Side-chain swaps in a minibinder against a PPPDE domain protein

The target was a PPPDE domain-containing protein from Fomitopsis schrenkii.

Target sequence: MRNYRVYLAQYSGNVHRPNDPNRHMEIVVITRLEGKTEIGIAFHITGDTTSWRFTVTEDLHWINSAYCGRIPLGTIPATPTALQALENLLRTNHIYHNDAMFNCQRWAWTAGLLMIEHKYPVIEFPHDFRAFLEAMEASYGNWNNGNDSD

Starting binder sequence: MTLEEEIEELLERLKNDEFSKESEFSREYKRISKKYGAEEAKKVYIKVLKENGFKIEIHDNIVYIKGIPKNQ

The two are predicted to dock like this:
């Protein structure tokens, strides 16, 4: 059975600002290739502190000027059922409103923890938010230096 | 070269399927952005994308490419 690769990816509109606390973060599943371009589906939240909502972005050409690194979250079976199950799970990840400490980064971190809780084969995922941010900063550094694997 | 010319060249390479990883594309964009300034580079990037028939969506200040025009 073939698998889809799953990632937690980050994006910055200002690539000159390391440690940007406002980097956008998404769970991305790569589902196919068109030529060399990866096509996928992103699960994330969009909006602001009063309006955060779960959002599915389909048919994402995985070519993005703001991309600045990703960490692997393992794989899922390459079936419509497995993909729908992951979407259904991630839709249950709690979204807080009117909470200045809550944003897409915290949502993405707890999404990874939820996947582990539900027995997805996620490897070496940080169980502390500070450690998570350090891992994402290391991923940024690897991207910035041309040392990114994958 | 001007900023617009560098962006046109970048997008022509994309249409020619010259990037195998998102990290390669975004590093090239970073080089352009660093040379001309992030705000101006992004403005021109969006303009040139639209002028060349790319389909895009913008969420949280991020430009997502949803369609790449065909090359012959």
């Amino acid at each position: 059975m073939r698998n889809y690769r799953v990632y937690l990816a980050q994006y910055s509109g200002n690539v000159h600002r390391p440690n940007d606390p406002n980097r956008h973060m998404e769970i991305v599943v790569i589902t196919r290739l068109e030529g060399k371009t990866e096509i996928g589906i992103a699960f994330h939240i969009t909006g602001d502190t009063t309006s955060w909502r779960f959002t599915v972005t389909e048919d994402l050409h995985w070519i993005n000027s703001a991309y600045c690194g990703r960490i692997p979250l393992g794989t899922i079976p390459a079936t419509p059922t497995a993909l729908q199950a992951l979407e259904n799970l991630l839709r249950t990840n709690h979204i807080y409103h009117n909470d200045a400490m809550f944003n897409c980064q915290r949502w993405a971190w707890t999404a990874g923890l939820l996947m582990i809780e539900h027995k997805y084969p996620v490897i070496e995922f940080p169980h502390d938010f500070r450690a998570f941010l350090e891992a994402m900063e290391a991923s940024y550094g690897n991207w910035n230096n041309g040392n990114d694997s994958d | 070269m001007t900023l617009e010319e560098e962006i046109e060249e970048l997008l022509e390479r994309l249409k020619n399927d010259e990037f195998s990883k998102e990290s390669e594309f975004s590093r090239e964009y970073k080089r352009i952005s660093k040379k001309y300034g992030a705000e101006e580079a992004k403005k021109v990037y969006i303009k040139v994308l639209k002028e060349n028939g790319f389909k895009i969506e913008i969420h949280d200040n991020i430009v997502y490419i949803k369609g790449i025009p065909k090359n012959q």

Every structure and outcome here was predicted by computer, and none was measured in a laboratory.

1. The first variant carried K42Y in the binder's third helix, where Lys42 had no lasting contact with the target. Predicted binding improved, and this variant became the incumbent. Tyr42 rested against target Val15, probably offering it a broader nonpolar surface than a flexible lysine could. Binder Glu39 also gained contact with Val15 and a hydrogen bond to target His16, while binder Lys30 bonded to target Tyr140.

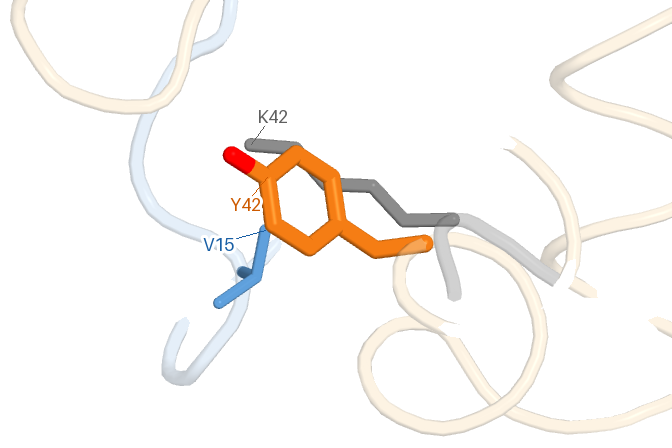
The K42Y swap beside target Val15, with the old side chain in gray, the new one in orange and the target in blue. Each close-up shows one of several predicted models, with close polar atoms joined by dashes; the text follows the consensus of the predictions, so the two can differ.

2. S20F and R27Y came together. Binder Ser20, in a loop, only grazed target Lys36, whereas Arg27, in the second helix, lay against target Trp143 and Gly146, hydrogen-bonded to the Trp143 backbone and formed a salt bridge with Asp148. Predicted binding was greatly reduced, and the binder could not be placed reliably. Tyrosine cannot supply the charge for that salt bridge, but the bulky Phe20 may also have contributed.

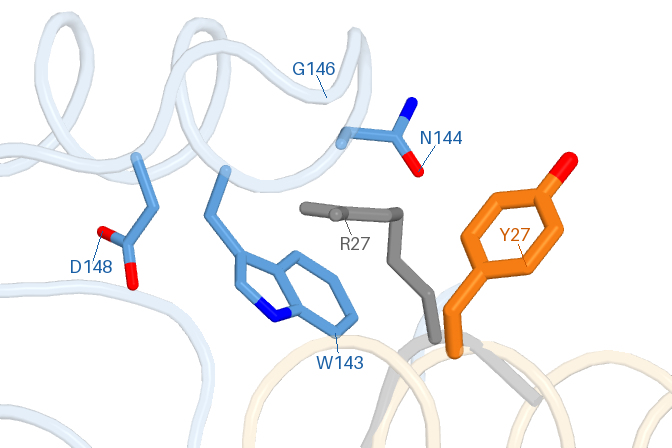
R27Y with target Trp143, Asn144, Gly146 and Asp148.

3. E39D shortened a side chain in the binder's third helix that touched target Val15 and His16 and hydrogen-bonded to the latter. The swap reduced predicted binding. Asp39 made no persistent contact, and the binder also lost the contacts of Tyr42 with target Val15 and Ile62 with target Gly13. Since the charge was the same, reach was the likely issue.

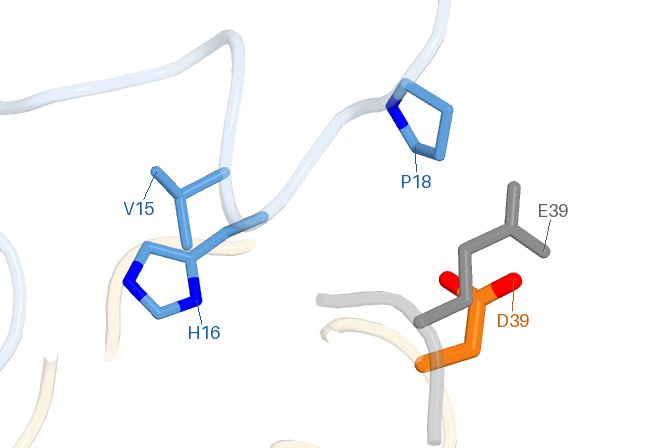
E39D near target Val15, His16 and Pro18.

4. The next variant paired S20Q, at the loop position near target Lys36, with S26L in the second helix. Binder Ser26 sat among target Ser65, Tyr67 and Trp143, hydrogen-bonding to the Tyr67 backbone and to Trp143. A large reduction in predicted binding followed, with no dependable placement of the binder. Leucine needs more room and has no hydroxyl for those bonds, a plausible cause, although the effect of Gln20 was not separated.

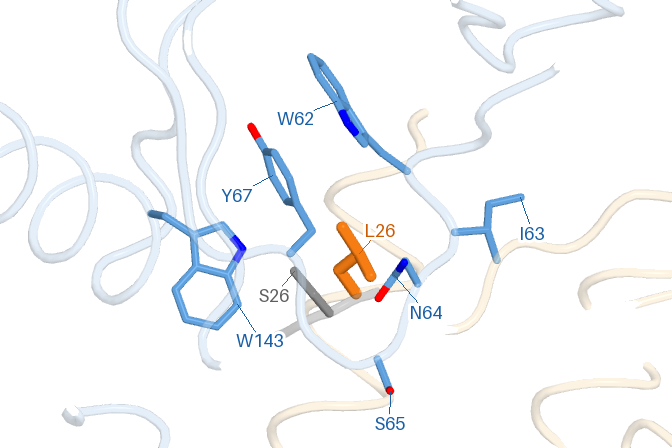
S26L among target residues including Ser65, Tyr67 and Trp143.

5. S20G removed the binder side chain near target Lys36, while E39H replaced the glutamate that engaged target Val15 and His16. Predicted binding was reduced. Gly20 still skimmed Lys36, but His39 only brushed Val15 and made no bond to His16, and binder His59 lost contact with target Thr46. As with aspartate, histidine seemed unable to reproduce glutamate's contacts, though added loop flexibility from glycine could also have mattered.

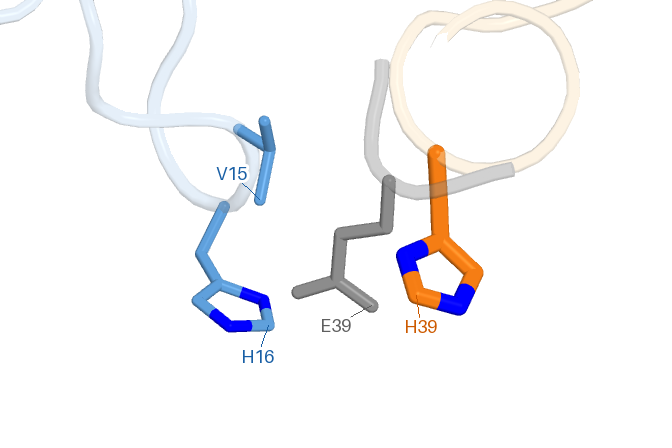
E39H beside target Val15 and His16.

6. Y45D and N61D introduced acidic groups into the binder. Tyr45, in the third helix, leaned on target Ser65, and the loop residue Asn61 lay at the fringe of target Gly13. Together the swaps reduced predicted binding. Asp45 hydrogen-bonded to Ser65, and Asp61 remained peripheral. The new bond may not have repaid the loss of an aromatic ring or the cost of partly burying a charge, but neither swap was tested alone.

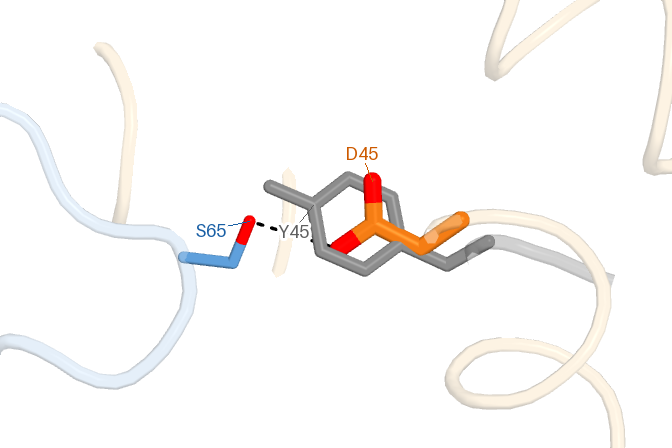
Y45D next to target Ser65.

7. F19N put a small polar residue in a binder loop, where Phe19 had only glancing contact with target Lys36 and Ile63. Predicted binding was essentially unchanged, and the incumbent stayed. Asn19 remained loosely near Lys36, and binder Glu39 lost contact with target Val15. The phenyl ring apparently contributed little to the interface.

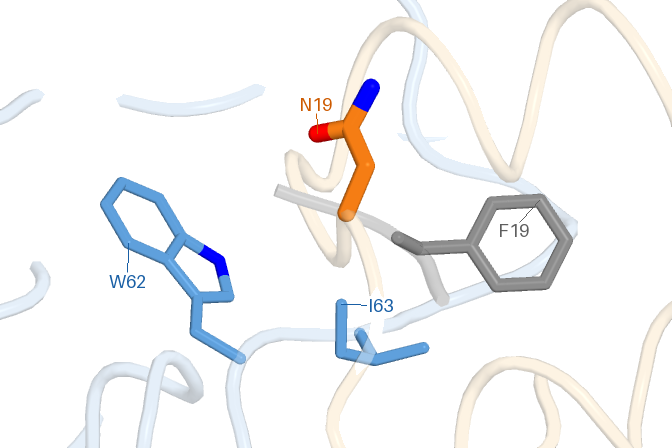
F19N near target Trp62 and Ile63.

8. D60N and Y64F were tried together. Binder Asp60, in a loop, lightly touched target Gly13, His24 and Gly47, while Tyr64, in the second strand, contacted target Glu26 and Leu60 and hydrogen-bonded to Glu26. With this pair predicted binding improved, and both swaps entered the incumbent. Asn60 bonded to the Gly47 backbone, perhaps because an amide can donate a hydrogen bond where a carboxylate cannot. Phe64 gave up the bond to Glu26 but nestled among target Tyr11, Glu26, His44 and Leu60. Either change could have produced the gain.

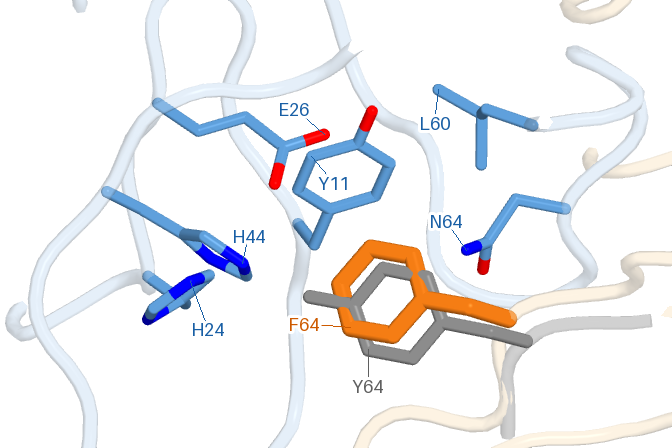
Y64F among target residues including Tyr11, Glu26, His44 and Leu60.

9. R27K replaced the binder arginine that engaged target Trp143, Gly146 and Asp148, and I68V trimmed a loop residue resting on target His61. Predicted binding was sharply reduced. Val68 kept its contact, but Lys27 turned to Trp143 and Asn144, bonding to their backbones and losing the Asp148 salt bridge. Binder Glu22 left target Ile63 and Asn64, pairing with target Arg70 but approaching the like-charged Glu38. Arginine's length and flat, charged tip may have mattered, although the valine could not be excluded as a cause.

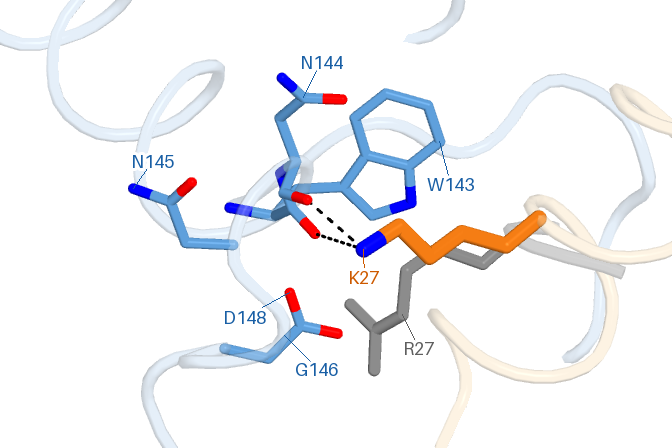
R27K beside the target stretch from Trp143 to Asp148.

10. L14M altered the residue in the binder's first helix that lay against target Ile63. The result was reduced predicted binding. Met14 still touched Ile63, while binder Phe64 lost contact with target Tyr11. Branched leucine may fit more snugly than flexible methionine, but the local contacts did not explain the difference.

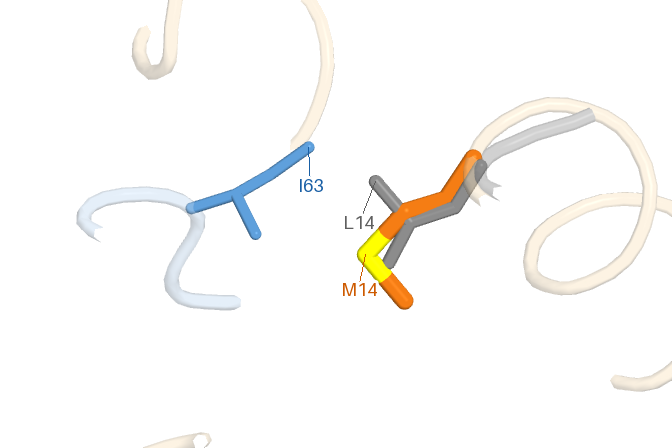
L14M against target Ile63.

11. S26W placed a large ring system where binder Ser26 touched target Ser65 and Tyr67 and hydrogen-bonded to the Tyr67 backbone and Trp143. This greatly reduced predicted binding. Trp26 contacted Ser65, Ala66 and Trp143 and bonded to the Ser65 backbone, but the serine's bonds were gone. Binder Glu22 also lost its hold on target Trp62 and Asn64, and Ser23 on target Tyr67. The site appeared to suit a small polar residue, consistent with the earlier leucine variant.

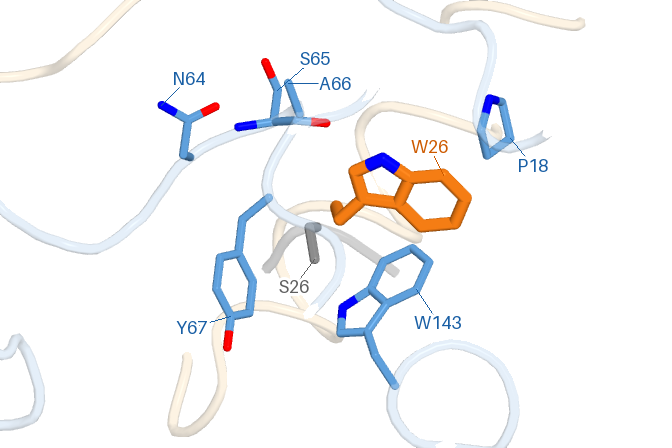
S26W among target residues including Ser65, Ala66, Tyr67 and Trp143.

12. E57P changed a residue in the binder's first strand that made only faint contact with target Thr57. Predicted binding was heavily reduced, and no trustworthy arrangement of the complex emerged. So small a contact hardly explained this. Proline lacks a backbone NH and restricts backbone angles, so it may have disrupted the binder's own sheet.

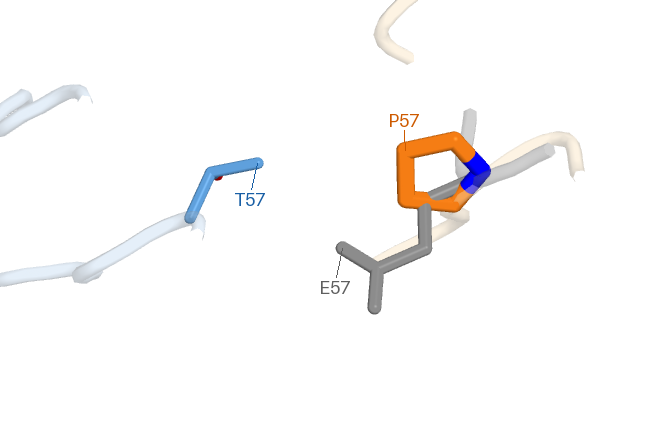
E57P near target Thr57, with the variant laid onto the earlier design's pose.

13. E22N shortened and neutralized a residue in the binder's second helix. Glu22 touched target Trp62, Ile63, Asn64 and Tyr67, with hydrogen bonds to Trp62 and the Asn64 backbone. Predicted binding improved, making this the new incumbent. Asn22 bonded to the backbones of both Trp62 and Asn64 and stayed against Ile63 and Tyr67, while binder Lys66 regained a bond to the target Glu58 backbone. An amide can both donate and accept hydrogen bonds, and it probably matched this loop without burying a charge.

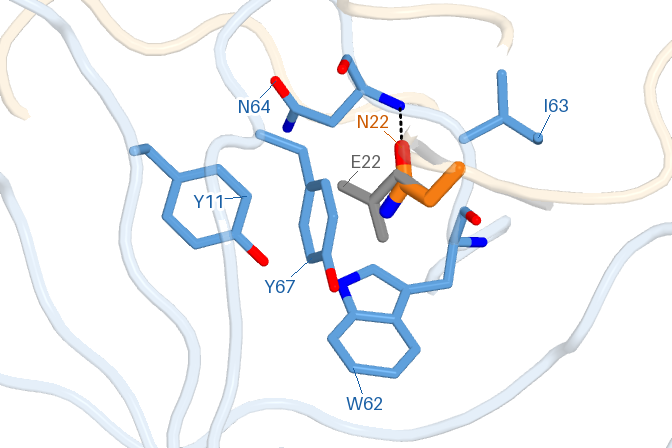
E22N with target residues including Trp62, Ile63, Asn64 and Tyr67.

14. F64Y restored the hydroxyl to the binder ring seated among target Tyr11, Glu26, His44 and Leu60. It left predicted binding about the same, and the incumbent kept Phe64. Tyr64 hydrogen-bonded to target His24 and Glu26 and touched Thr57, but lost Tyr11. Either ring seemed acceptable, hinting that D60N had driven the gain in variant 8, although the binder had since changed at position 22.

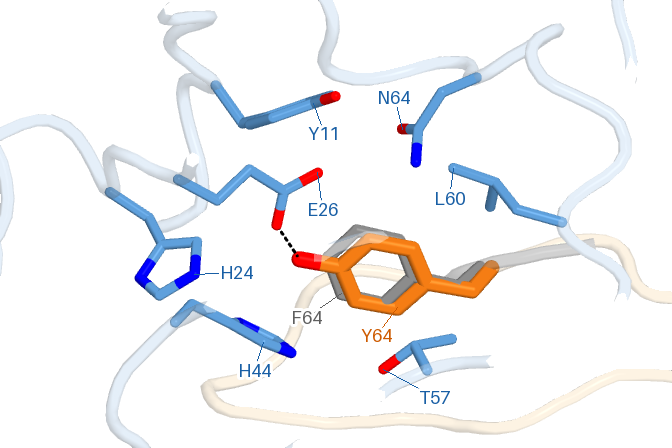
F64Y among target residues including Tyr11, His24, Glu26, His44 and Leu60.

15. L14S put a small hydroxyl side chain in place of the binder leucine adjoining target Ile63. The reduction in predicted binding was large. Ser14 still touched Ile63, but binder Glu39 lost target Val15 and His16, and Lys21 lost target Asp150. Together with the methionine result, this suggested that leucine's shape and nonpolar bulk mattered, perhaps also for holding the binder's helices in place.

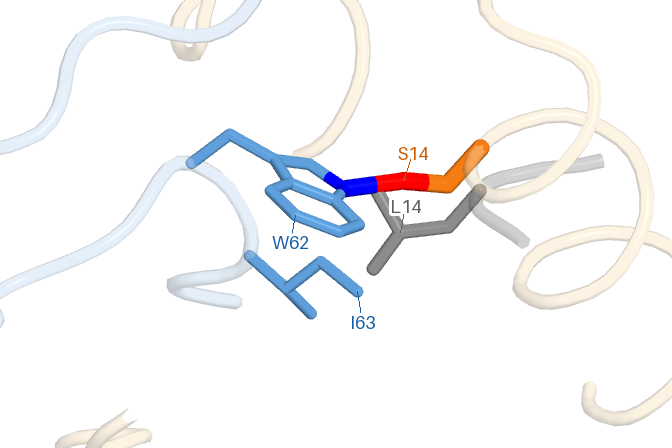
L14S near target Trp62 and Ile63.

16. S26W was tried again, now with V63Q. Binder Ser26 hydrogen-bonded to target Tyr67 and Trp143, and the backbone of Val63, in the second strand, bonded to target Asn64. Predicted binding was greatly reduced. The binder shifted on the target, with Trp26 meeting Val15, Asn64, Ser65 and Trp143, while Gln63 lost the backbone bond and merely grazed target Ala66. Tryptophan alone had already caused a large loss, so glutamine's share remained unclear.

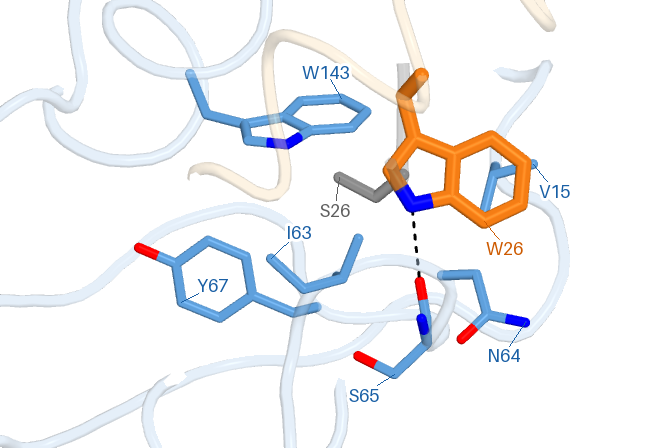
S26W with target residues including Val15, Asn64, Ser65 and Trp143.

17. F25T replaced a ring in the binder's second helix that spanned target Ile63, Asn64 and Ser65. Predicted binding was much reduced. Thr25 reached only Ile63, and binder Lys21 lost contact with target Asp150. Threonine was probably too small to cover this loop, and its branching near the backbone is also less suited to a helix.

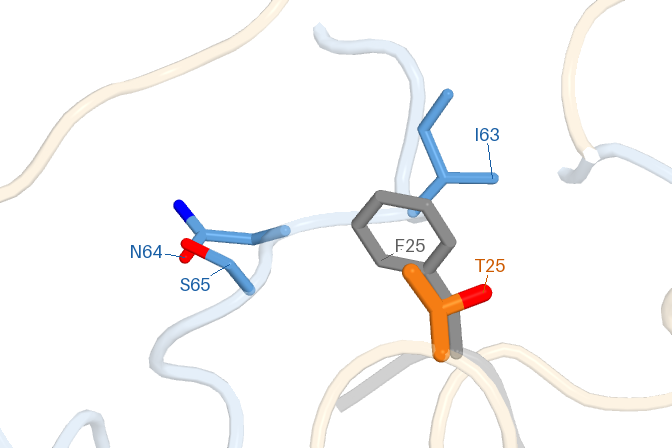
F25T beside target Ile63, Asn64 and Ser65.

The best design overall was variant 13, which carried E22N, K42Y, D60N and Y64F. Its predicted binding was greatly improved over the start, and its interface was modelled with confidence.

Final binder sequence: MTLEEEIEELLERLKNDEFSKNSEFSREYKRISKKYGAEEAYKVYIKVLKENGFKIEIHNNIVFIKGIPKNQ

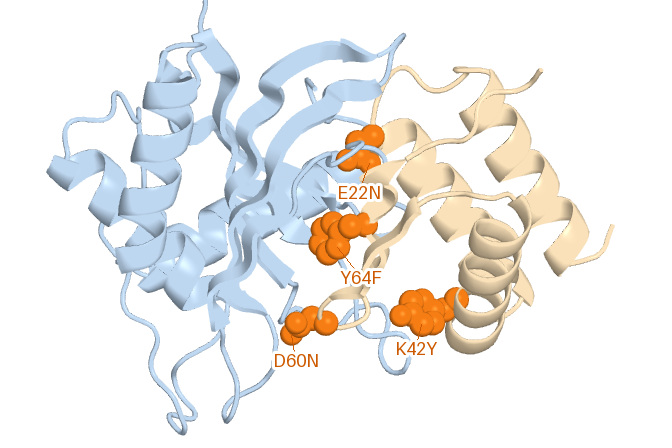
The final complex, with the target in pale blue, the binder in pale orange and the side chains that differ from the start as orange spheres.

The predictions favored close coverage of the target loop from Trp62 to Tyr67. On the binder, this meant leucine at 14 against Ile63, a neutral amide at 22 for backbone hydrogen bonds, a large nonpolar ring at 25 and a small hydroxyl at 26. Arginine at 27, reaching target Trp143 and Asp148, and tyrosine at 45 also looked worth keeping, though both were changed only in paired swaps.

At target Val15 and His16, the predictions preferred binder Tyr42 and the full reach of Glu39. Either phenylalanine or tyrosine served at binder position 64, near target Glu26, His44 and Leu60, and Asn60 probably helped by bonding to the target Gly47 backbone. Binder position 19 tolerated a polar replacement. The predictions argued against bulk at 26, proline in the strand at 57, smaller side chains at 14, 25 and 39, and assuming that a similar residue, such as methionine for leucine or aspartate for glutamate, would do the same job.